# Reshaping a nanobody against a phosphotransferase IIB component

The surface this nanobody covered combined helices and loops, with hydrophobic side chains set among polar and positively charged ones. It belonged to the N,N'-diacetylchitobiose-specific phosphotransferase enzyme IIB component from the Terrabacteria group.

Target sequence: MHIVLCCNQGMSTSMLVKKMREAAAKNGVDVQIDAYPISEIEEKAPDAAVILLGPQVRFELNRVKGLFPNIPVESINPQDYGLVRGENVLNHAIELAGK

Starting nanobody: EVQLLESGGGLVQPGGSLRLSCAASGFTLSKYQMSWVRQAPGKGPEWVSGIDPFEGFTYYADSVQGRFTISRDNSKNTLYLQMNSLRAEDTAVYYCARHSFDEDDPYDPELDPDSRGQGTLVTVSS

Computed backbone of the complex, before any changes:
């Protein structure tokens, strides 16, 4: 299962991805987690089971949904992003992908 | 040596305003994701607001959206939280926190005391 996070060109999502990968390893969850800049999302995310947008690119939500109408796309809860709650974000992404 | 020093807390009436400051030393504040986190008596920490490195995109918890404003002054290496329309439920110790972007640093701003200051108390009471 491929979970794709989307950010602007800032570095702020790399810690969240690290925490999500740690939670996946701890819980024995077989997932691939990658983050890409918004400019690369059309090329990099076609195989994604779910796409999560960082707060920096939340305004792109409707456009990204249009690019990937068959993939769940959501913005990341700002509190989970700000507190770097990787396990919460991971669990929500898995739930979304199962829908 | 990384240090964060919060100030500007105090007693204020409901509807009032305060501006919190966080003086940073030992690092360039604008190169890190920074947050304000608060802890009310007897409760766990609650994230309030964040600001991204470099571009400085700001974001807020729903409970403070439209009332609080995070900002920074890079020439003073200082982070601010302007709090308006204060309510009793805003009573807490407020901390500024630095987030790591290094993939080899498993940094948790909620649990690592070196990633936040000692806090400044805000009391909102009649």
């Amino acid at each position: 299962m491929h979970i794709v996070l989307c950010c602007n060109q800032g570095m702020s999502t790399s810690m969240l991805v690290k925490k999500m990968r740690e939670a996946a390893a701890k819980n024995g969850v077989d997932v691939q987690i990658d983050a890409y800049p918004i400019s690369e999302i059309e090329e990099k995310a076609p195989d994604a089971a779910v796409i999560l947008l960082g707060p920096q690119v939340r305004f792109e939500l409707n456009r990204v949904k249009g690019l990937f109408p068959n993939i769940p796309v959501e913005s990341i809860n700002p509190q989970d992003y700000g507190l770097v709650r990787g396990e919460n974000v991971l669990n929500h992404a898995i739930e979304l992908a199962g829908k | 040596e990384v240090q964060l020093l919060e100030s500007g807390g105090g007693l204020v009436q409901p509807g009032g305003s305060l501006r919190l400051s966080c003086a940073a030393s030992g690092f360039t504040l604008s190169k890190y994701q920074m947050s304000w986190v608060r802890q009310a008596p007897g409760k766990g920490p609650e994230w309030v607001s964040g600001i991204d490195p470099f571009e400085g995109f700001t974001y807020y918890a729903d409970s403070v959206q439209g009332r609080f404003t995070i900002s920074r002054d890079n020439s003073k290496n200082t982070l601010y939280l302007q709090m308006n329309s204060l309510r009793a439920e805003d009573t807490a110790v407020y901390y500024c926190a630095r987030h790591s972007f290094d993939e080899d640093d498993p940094y948790d701003p909620e649990l690592d005391p070196d990633s936040r200051g000692q806090g400044t108390l805000v009391t909102v009471s009649s």

Numbering is sequential along each chain rather than by an antibody scheme. The target's helices contributed Ser12, Met15, Lys18, Lys19, Pro78, Gln79, Tyr81, Gly82 and Leu83, and its loops added Pro55, Gln56, Val84 and Arg85.

All structures and binding outcomes here were computed, and none was measured. Each variant carried nanobody mutations and was compared with its parent, the best design up to that point.

## 1. S100R+D102R+D105E

These CDR3 mutations added positive charge to a starting design that could not be reliably placed on the target. The variant came out behind in the prediction. Its placement was also uncertain, so contacts could not explain why.

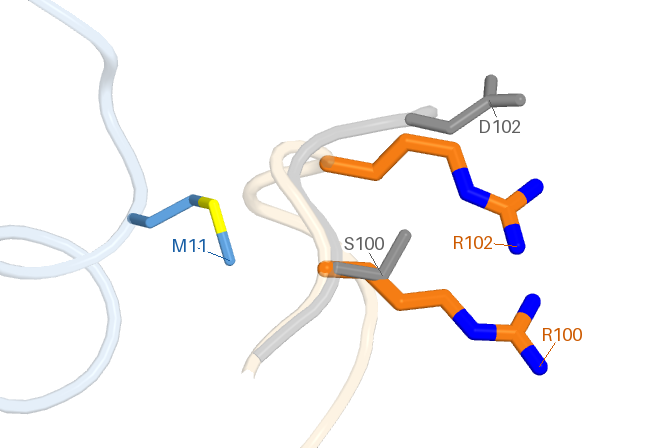
S100R and D102R are overlaid on the variant's pose with target Met11, showing old side chains in gray, new ones in orange and the target in blue. In every panel, a dashed line is a polar contact in that particular model; a bond that most other predictions lack is treated as absent in the text.

## 2. D52E+F101M+P106R

Asp52 in CDR2 changed along with Phe101 and Pro106 in CDR3, all without assignable contacts. Predicted binding was about the same. No dependable pose emerged, and the starting design remained the parent.

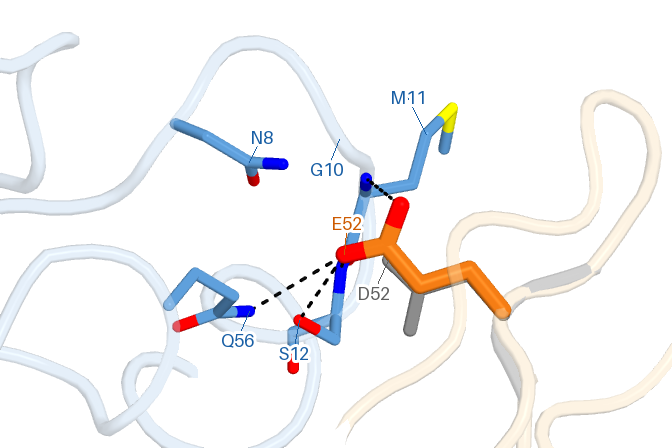
D52E is overlaid with target Asn8, Gly10, Met11, Ser12 and Gln56.

## 3. Q33K+Y107D

Gln33 in CDR1 and Tyr107 in CDR3 likewise had no known partners. This variant outperformed the start in silico and became the parent.

A defined pose appeared, with Lys33 hydrogen-bonding to target Ser12 and the Gly82 backbone while resting against Gly82 and Val84. The binder's Asp107 made no lasting contact. Lysine's long hydrocarbon stem and polar tip plausibly suited this mixed patch, though removing the tyrosine may also have mattered.

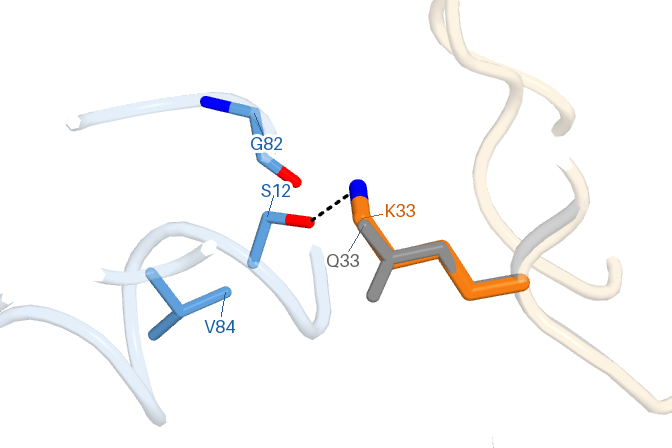
Q33K is overlaid with target Ser12, Gly82 and Val84.

## 4. D52E+Y59F

In CDR2, Asp52 hydrogen-bonded to target Ser12, and Tyr59 lay against target Gln56 and Tyr81. The predicted effect was negative.

Glu52 still touched target Ser12 but bonded to Tyr81, while Phe59 met target Pro55, Tyr81 and Gly82. These exchanges offered no clear cause, though even conservative mutations can disturb polar geometry.

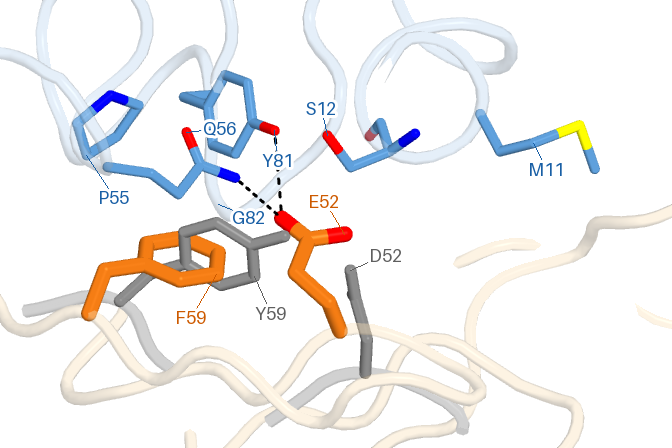
D52E and Y59F appear with target Ser12, Pro55, Gln56, Tyr81 and Gly82.

## 5. H99I+D105N+E110L

In CDR3, His99 grazed target Leu83, while Asp105 and Glu110 had no steady partners. Predicted binding was stronger, and all three mutations were carried forward.

Leu110 packed against target Leu83, Ile99 brushed target Gly82 through Val84, and Asn105 stayed free. Binder Asp52 gained a hydrogen bond to target Tyr81 and binder Asp108 a salt bridge to target Arg85, although framework Trp47 left target Gly82. Nonpolar neighbours probably suited the target's leucine better than polar ones.

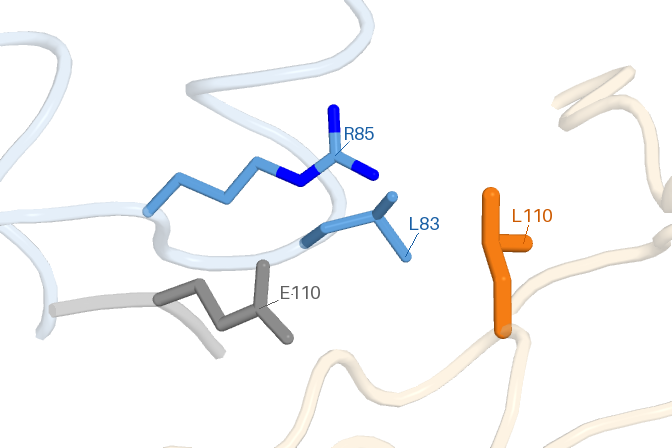
E110L is overlaid with target Leu83 and Arg85.

## 6. K33L+E55T

Lys33 now bonded to the target's Tyr81 backbone and touched Gly82 and Val84, while the binder's Glu55 skimmed target Gln9. The variant underperformed in silico.

Leu33 moved to target Met11 and Ser12, and binder Asp52 traded target Tyr81 for their backbones. Leucine's side chain cannot donate a hydrogen bond, which may have prompted the rearrangement.

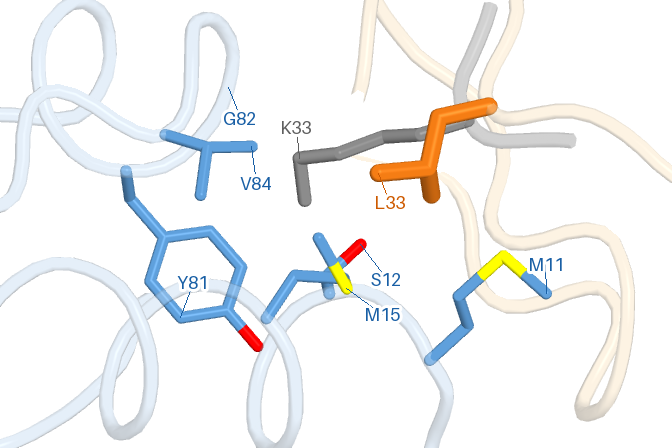
K33L appears with target Met11, Ser12, Tyr81, Gly82 and Val84.

## 7. D52E+F57Q+F101D

Asp52 bonded to target Tyr81, Phe57 covered target Gln56, and Phe101 lay on target Met15 and Val84. The combination was expected to reduce affinity.

Glu52 bonded to target Ser12, Gln57 bonded to the target's Gln9 backbone, and Asp101 paired with target Lys18. These polar gains apparently could not repay the packing lost at target Gln56, Tyr81, Leu83 and Val84.

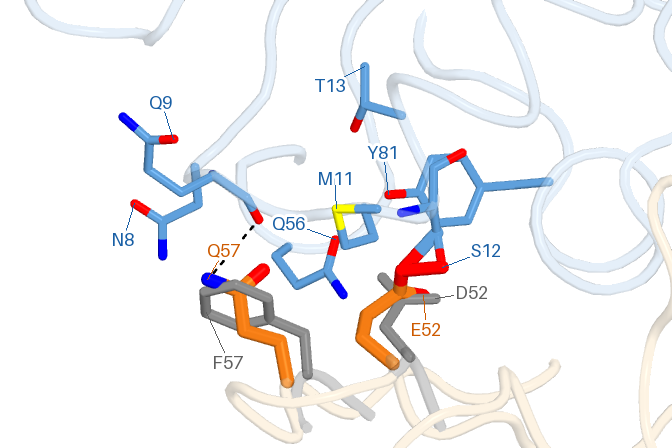
D52E and F57Q appear with target Gln9, Ser12, Gln56 and Tyr81.

## 8. K33Y+D52S

Lys33 and Asp52 both hydrogen-bonded to target Tyr81. Predicted binding was much weaker, and the nanobody could no longer be placed reliably. The original pair may have helped fix its orientation.

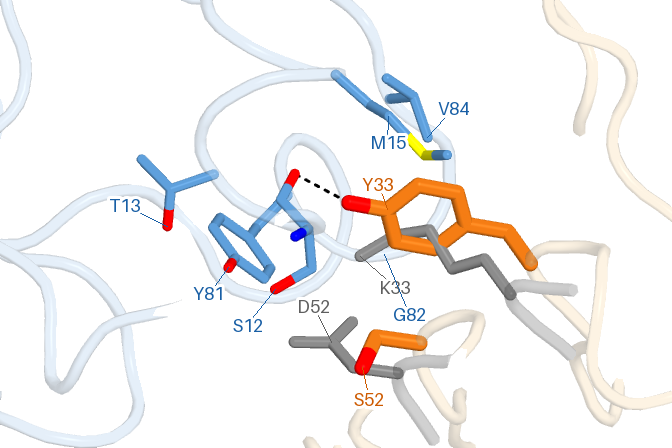
K33Y and D52S appear with target Ser12, Met15, Tyr81, Gly82 and Val84.

## 9. S35T+F57L+D108S

Ser35 just reached target Gly82, Phe57 rested on target Gln56, and Asp108 paired with target Arg85. This variant came out far behind in the prediction.

Thr35 changed little, but Leu57 made only glancing contacts and Ser108 had no stable partner. Losing the salt bridge, the aromatic packing and binder Asp52's bond to target Tyr81 could all have contributed.

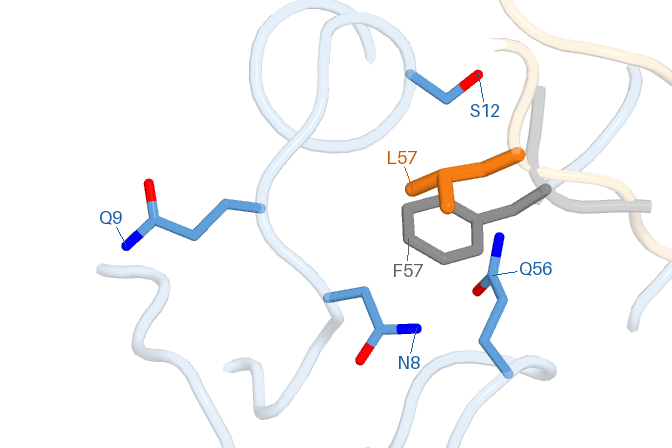
F57L appears with target Asn8, Gln9, Ser12 and Gln56.

## 10. F57L+Y59V+L110Y

Phe57 contacted target Gln56, Tyr59 spanned target Pro55, Tyr81 and Gly82, and Leu110 met target Leu83. Together, the mutations had a negative predicted effect.

Val59 still found packing, but Leu57 only grazed target Gln56 and Tyr110 left target Leu83. The salt bridge to target Arg85 also disappeared. Looser coverage by both CDR2 and CDR3 was a likely cause.

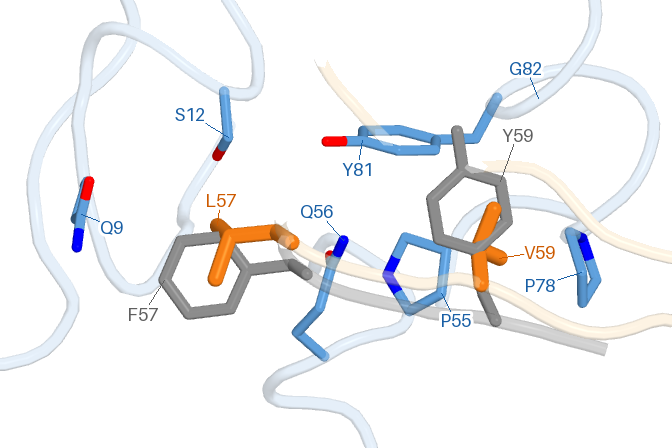
F57L and Y59V appear with target Pro55, Gln56, Pro78, Tyr81 and Gly82.

## 11. I99L+D102I+L110E

Ile99 lightly touched target Gly82 through Val84, binder Asp102 had no regular partner, and Leu110 leaned on target Leu83. In silico, the variant underperformed badly.

Leu99 packed against target Leu83, but Ile102 and Glu110 stayed off the surface, and Asp52 lost its bond to target Tyr81. Restoring a charge near the target's leucine may have been costly.

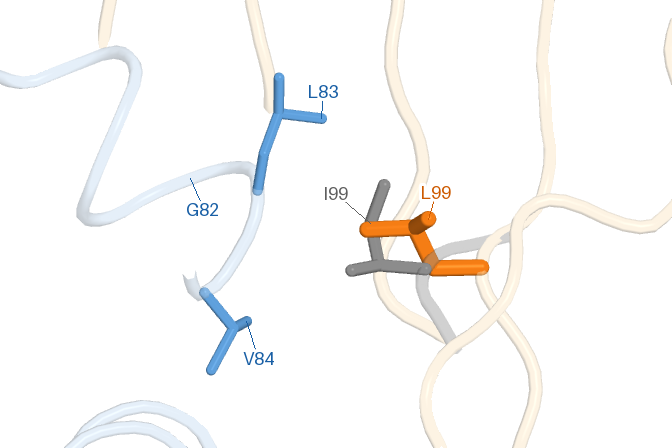
I99L appears with target Gly82, Leu83 and Val84.

## 12. F101P+P109I+L111N

Phe101 covered target Met15 and Val84, Pro109 touched target Leu83, and binder Leu111 was unengaged. The prediction was essentially level, so the parent was kept.

Pro101 held only target Met15, while Ile109 and Asn111 made no lasting contact. Binder Glu103 gained a backbone hydrogen bond to target Lys19, and Asp107 replaced Asp108 opposite target Arg85. Gains and losses may have cancelled.

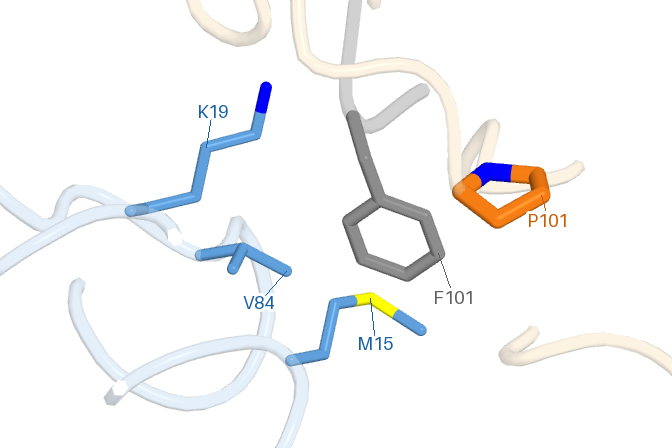
F101P appears with target Met15, Lys19 and Val84.

## 13. K33W+T58G

Lys33 bonded to the target's Tyr81 backbone, whereas Thr58 in CDR2 had no consistent contact. These mutations were expected to reduce affinity sharply.

Trp33 packed against target Ser12, Tyr81 and Val84, but neither it nor binder Asp52 bonded to that tyrosine. The bulky ring probably disrupted this polar arrangement, although the glycine's role was not isolated.

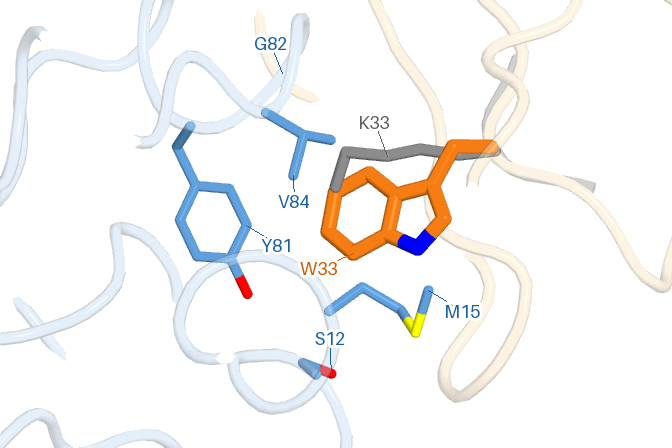
K33W appears with target Ser12, Met15, Tyr81, Gly82 and Val84.

## 14. K33S+Y59V+I99Y

The binder's Lys33, Tyr59 and, more lightly, Ile99 all met the target stretch from Tyr81 to Val84. Weaker binding was predicted.

The pose shifted, with Ser33 bonding to target Ser12, Val59 meeting target Pro55 and Gln56, and Tyr99 bonding to the target's Gly82 backbone. That apparently did not offset losing Asp52's bond to target Tyr81 and Phe57's packing against target Gln56.

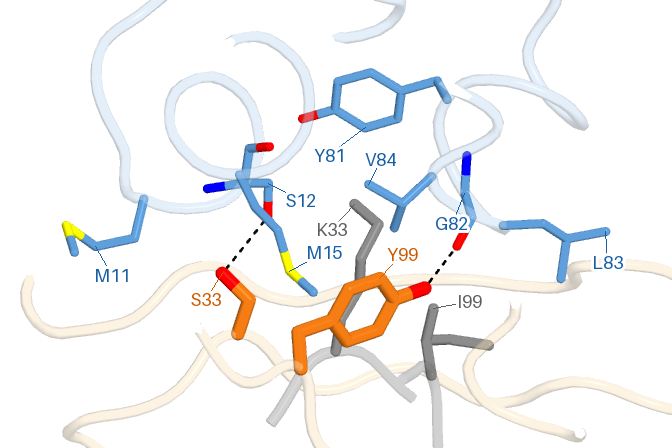
K33S and I99Y appear with target Ser12, Met15, Tyr81, Gly82 and Val84.

## 15. S35H+F57W+E103R

Ser35 skimmed target Gly82, Phe57 lay on target Gln56, and Glu103 brushed target Lys19. The prediction put this variant behind its parent.

Trp57 reached target Asn8 as well as Gln56, while the binder's His35 and Arg103 touched only lightly. Added bulk may have displaced neighbours, since Asp52 lost its bond to target Tyr81 and binder Tyr59 left target Gly82.

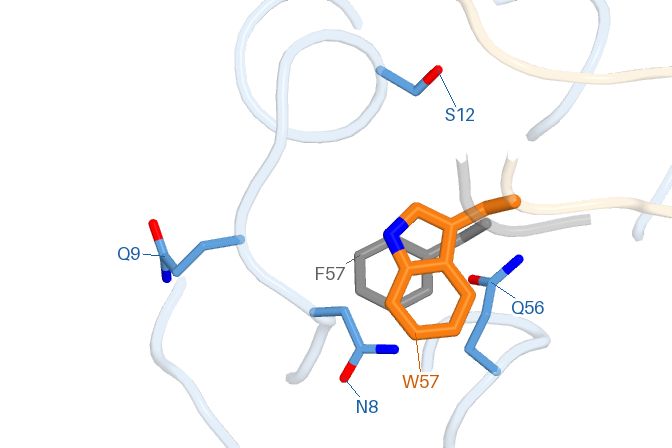
F57W appears with target Asn8, Gln9, Ser12 and Gln56.

## 16. T58G+F101P+P106G

Of the binder's Thr58, Phe101 and Pro106, only Phe101 steadily touched the target, at Met15 and Val84. The combination was expected to enhance affinity and became the parent.

Pro101 kept both partners and added packing and a backbone hydrogen bond to target Lys19. Binder Asp102 formed a salt bridge with target Lys18, and binder Asp52 bonded to target Gln56. Neither glycine engaged the target. Because F101P brought no net gain in variant 12, its context probably mattered, perhaps through glycines that let the loops settle.

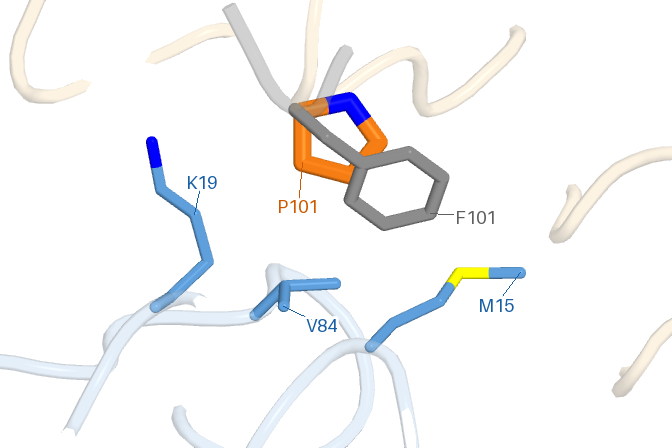
F101P is drawn beside target Met15, Lys19 and Val84.

## 17. K33F+P101E+D108W

In this parent, Lys33 simply rested on target Val84, Pro101 covered target Met15, Lys19 and Val84, and binder Asp108 paired with target Arg85. The predicted effect was strongly negative.

Phe33 and Trp108 found hydrophobic partners, but Glu101 packed only against target Met15, and Leu110 left target Leu83. The salt bridges to target Lys18 and Arg85 vanished, a loss the new aromatic packing seemingly could not cover.

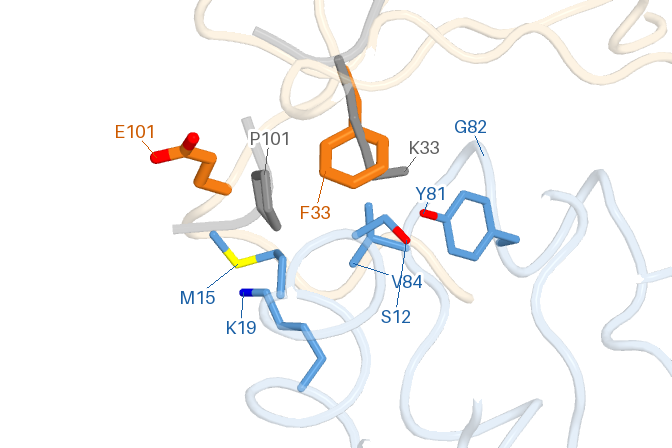
K33F and P101E appear with target Met15, Lys19, Tyr81 and Val84.

## 18. E55G+I99L+P109V

The binder's Glu55 had no stable partner, while Ile99 packed against target Leu83 and Pro109 grazed it. Predicted binding was far weaker, so the parent stayed.

Leu99 only brushed target Gly82 and Val84, and the binder's Gly55 and Val109 were unengaged. Pro101 lost target Val84, Asp102 lost target Lys18, and binder Asp104 approached the like-charged target Glu22. Small changes in shape may have displaced much of CDR3.

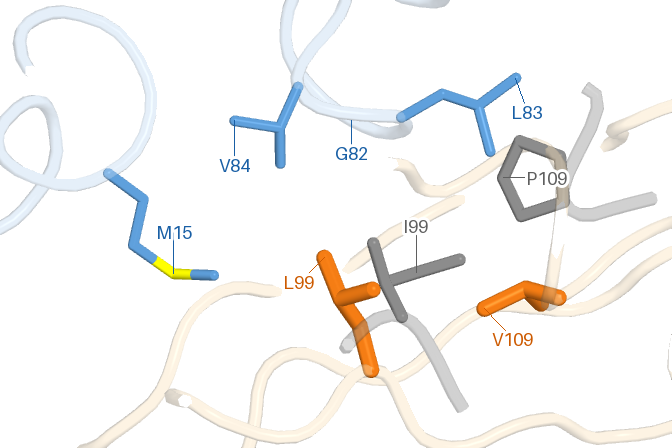
I99L and P109V appear with target Met15, Gly82, Leu83 and Val84.

## The resulting design

Variant 16 was the best overall, carrying Q33K+T58G+H99I+F101P+D105N+P106G+Y107D+E110L. It came out far ahead of the start in the prediction, with moderate confidence in its modelled interface.

Final nanobody: EVQLLESGGGLVQPGGSLRLSCAASGFTLSKYKMSWVRQAPGKGPEWVSGIDPFEGFGYYADSVQGRFTISRDNSKNTLYLQMNSLRAEDTAVYYCARISPDEDNGDDPLLDPDSRGQGTLVTVSS

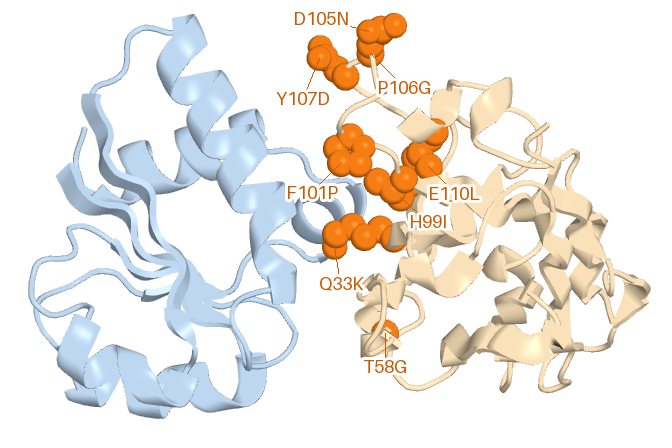
The whole final complex shows the target in pale blue and the binder in pale orange, with side chains that differ from the start as orange spheres.

## What this target wants from a binder

Every variant combined mutations, so preferences at single positions remain inferences.

Around target Tyr81, the predictions favored a slender lysine at binder position 33 and a short aspartate at 52, the latter hydrogen-bonding to target Gln56 and Tyr81. Aromatic side chains supplied the packing: Phe57 on target Pro55 and Gln56; Tyr59 on target Pro55, Tyr81 and Gly82; and framework Trp47, never varied, on target Pro78, Gln79 and Leu83.

In CDR3, they favored compact nonpolar residues flanked by acids. Ile99 and Leu110 covered target Leu83, and Pro101 spanned target Met15, Lys19 and Val84, sharing the methionine with CDR2's Pro53. The binder's Asp102 and Asp108 paired with target Lys18 and Arg85, respectively.

The predictions disfavored variants with an aromatic ring at binder position 33, leucine at 99, a replacement for Phe57 or Leu110, or no acid at 108. New contacts seldom improved predicted binding when they came at the expense of the hydrogen bonding to target Tyr81, the cover over target Leu83 or the salt bridges.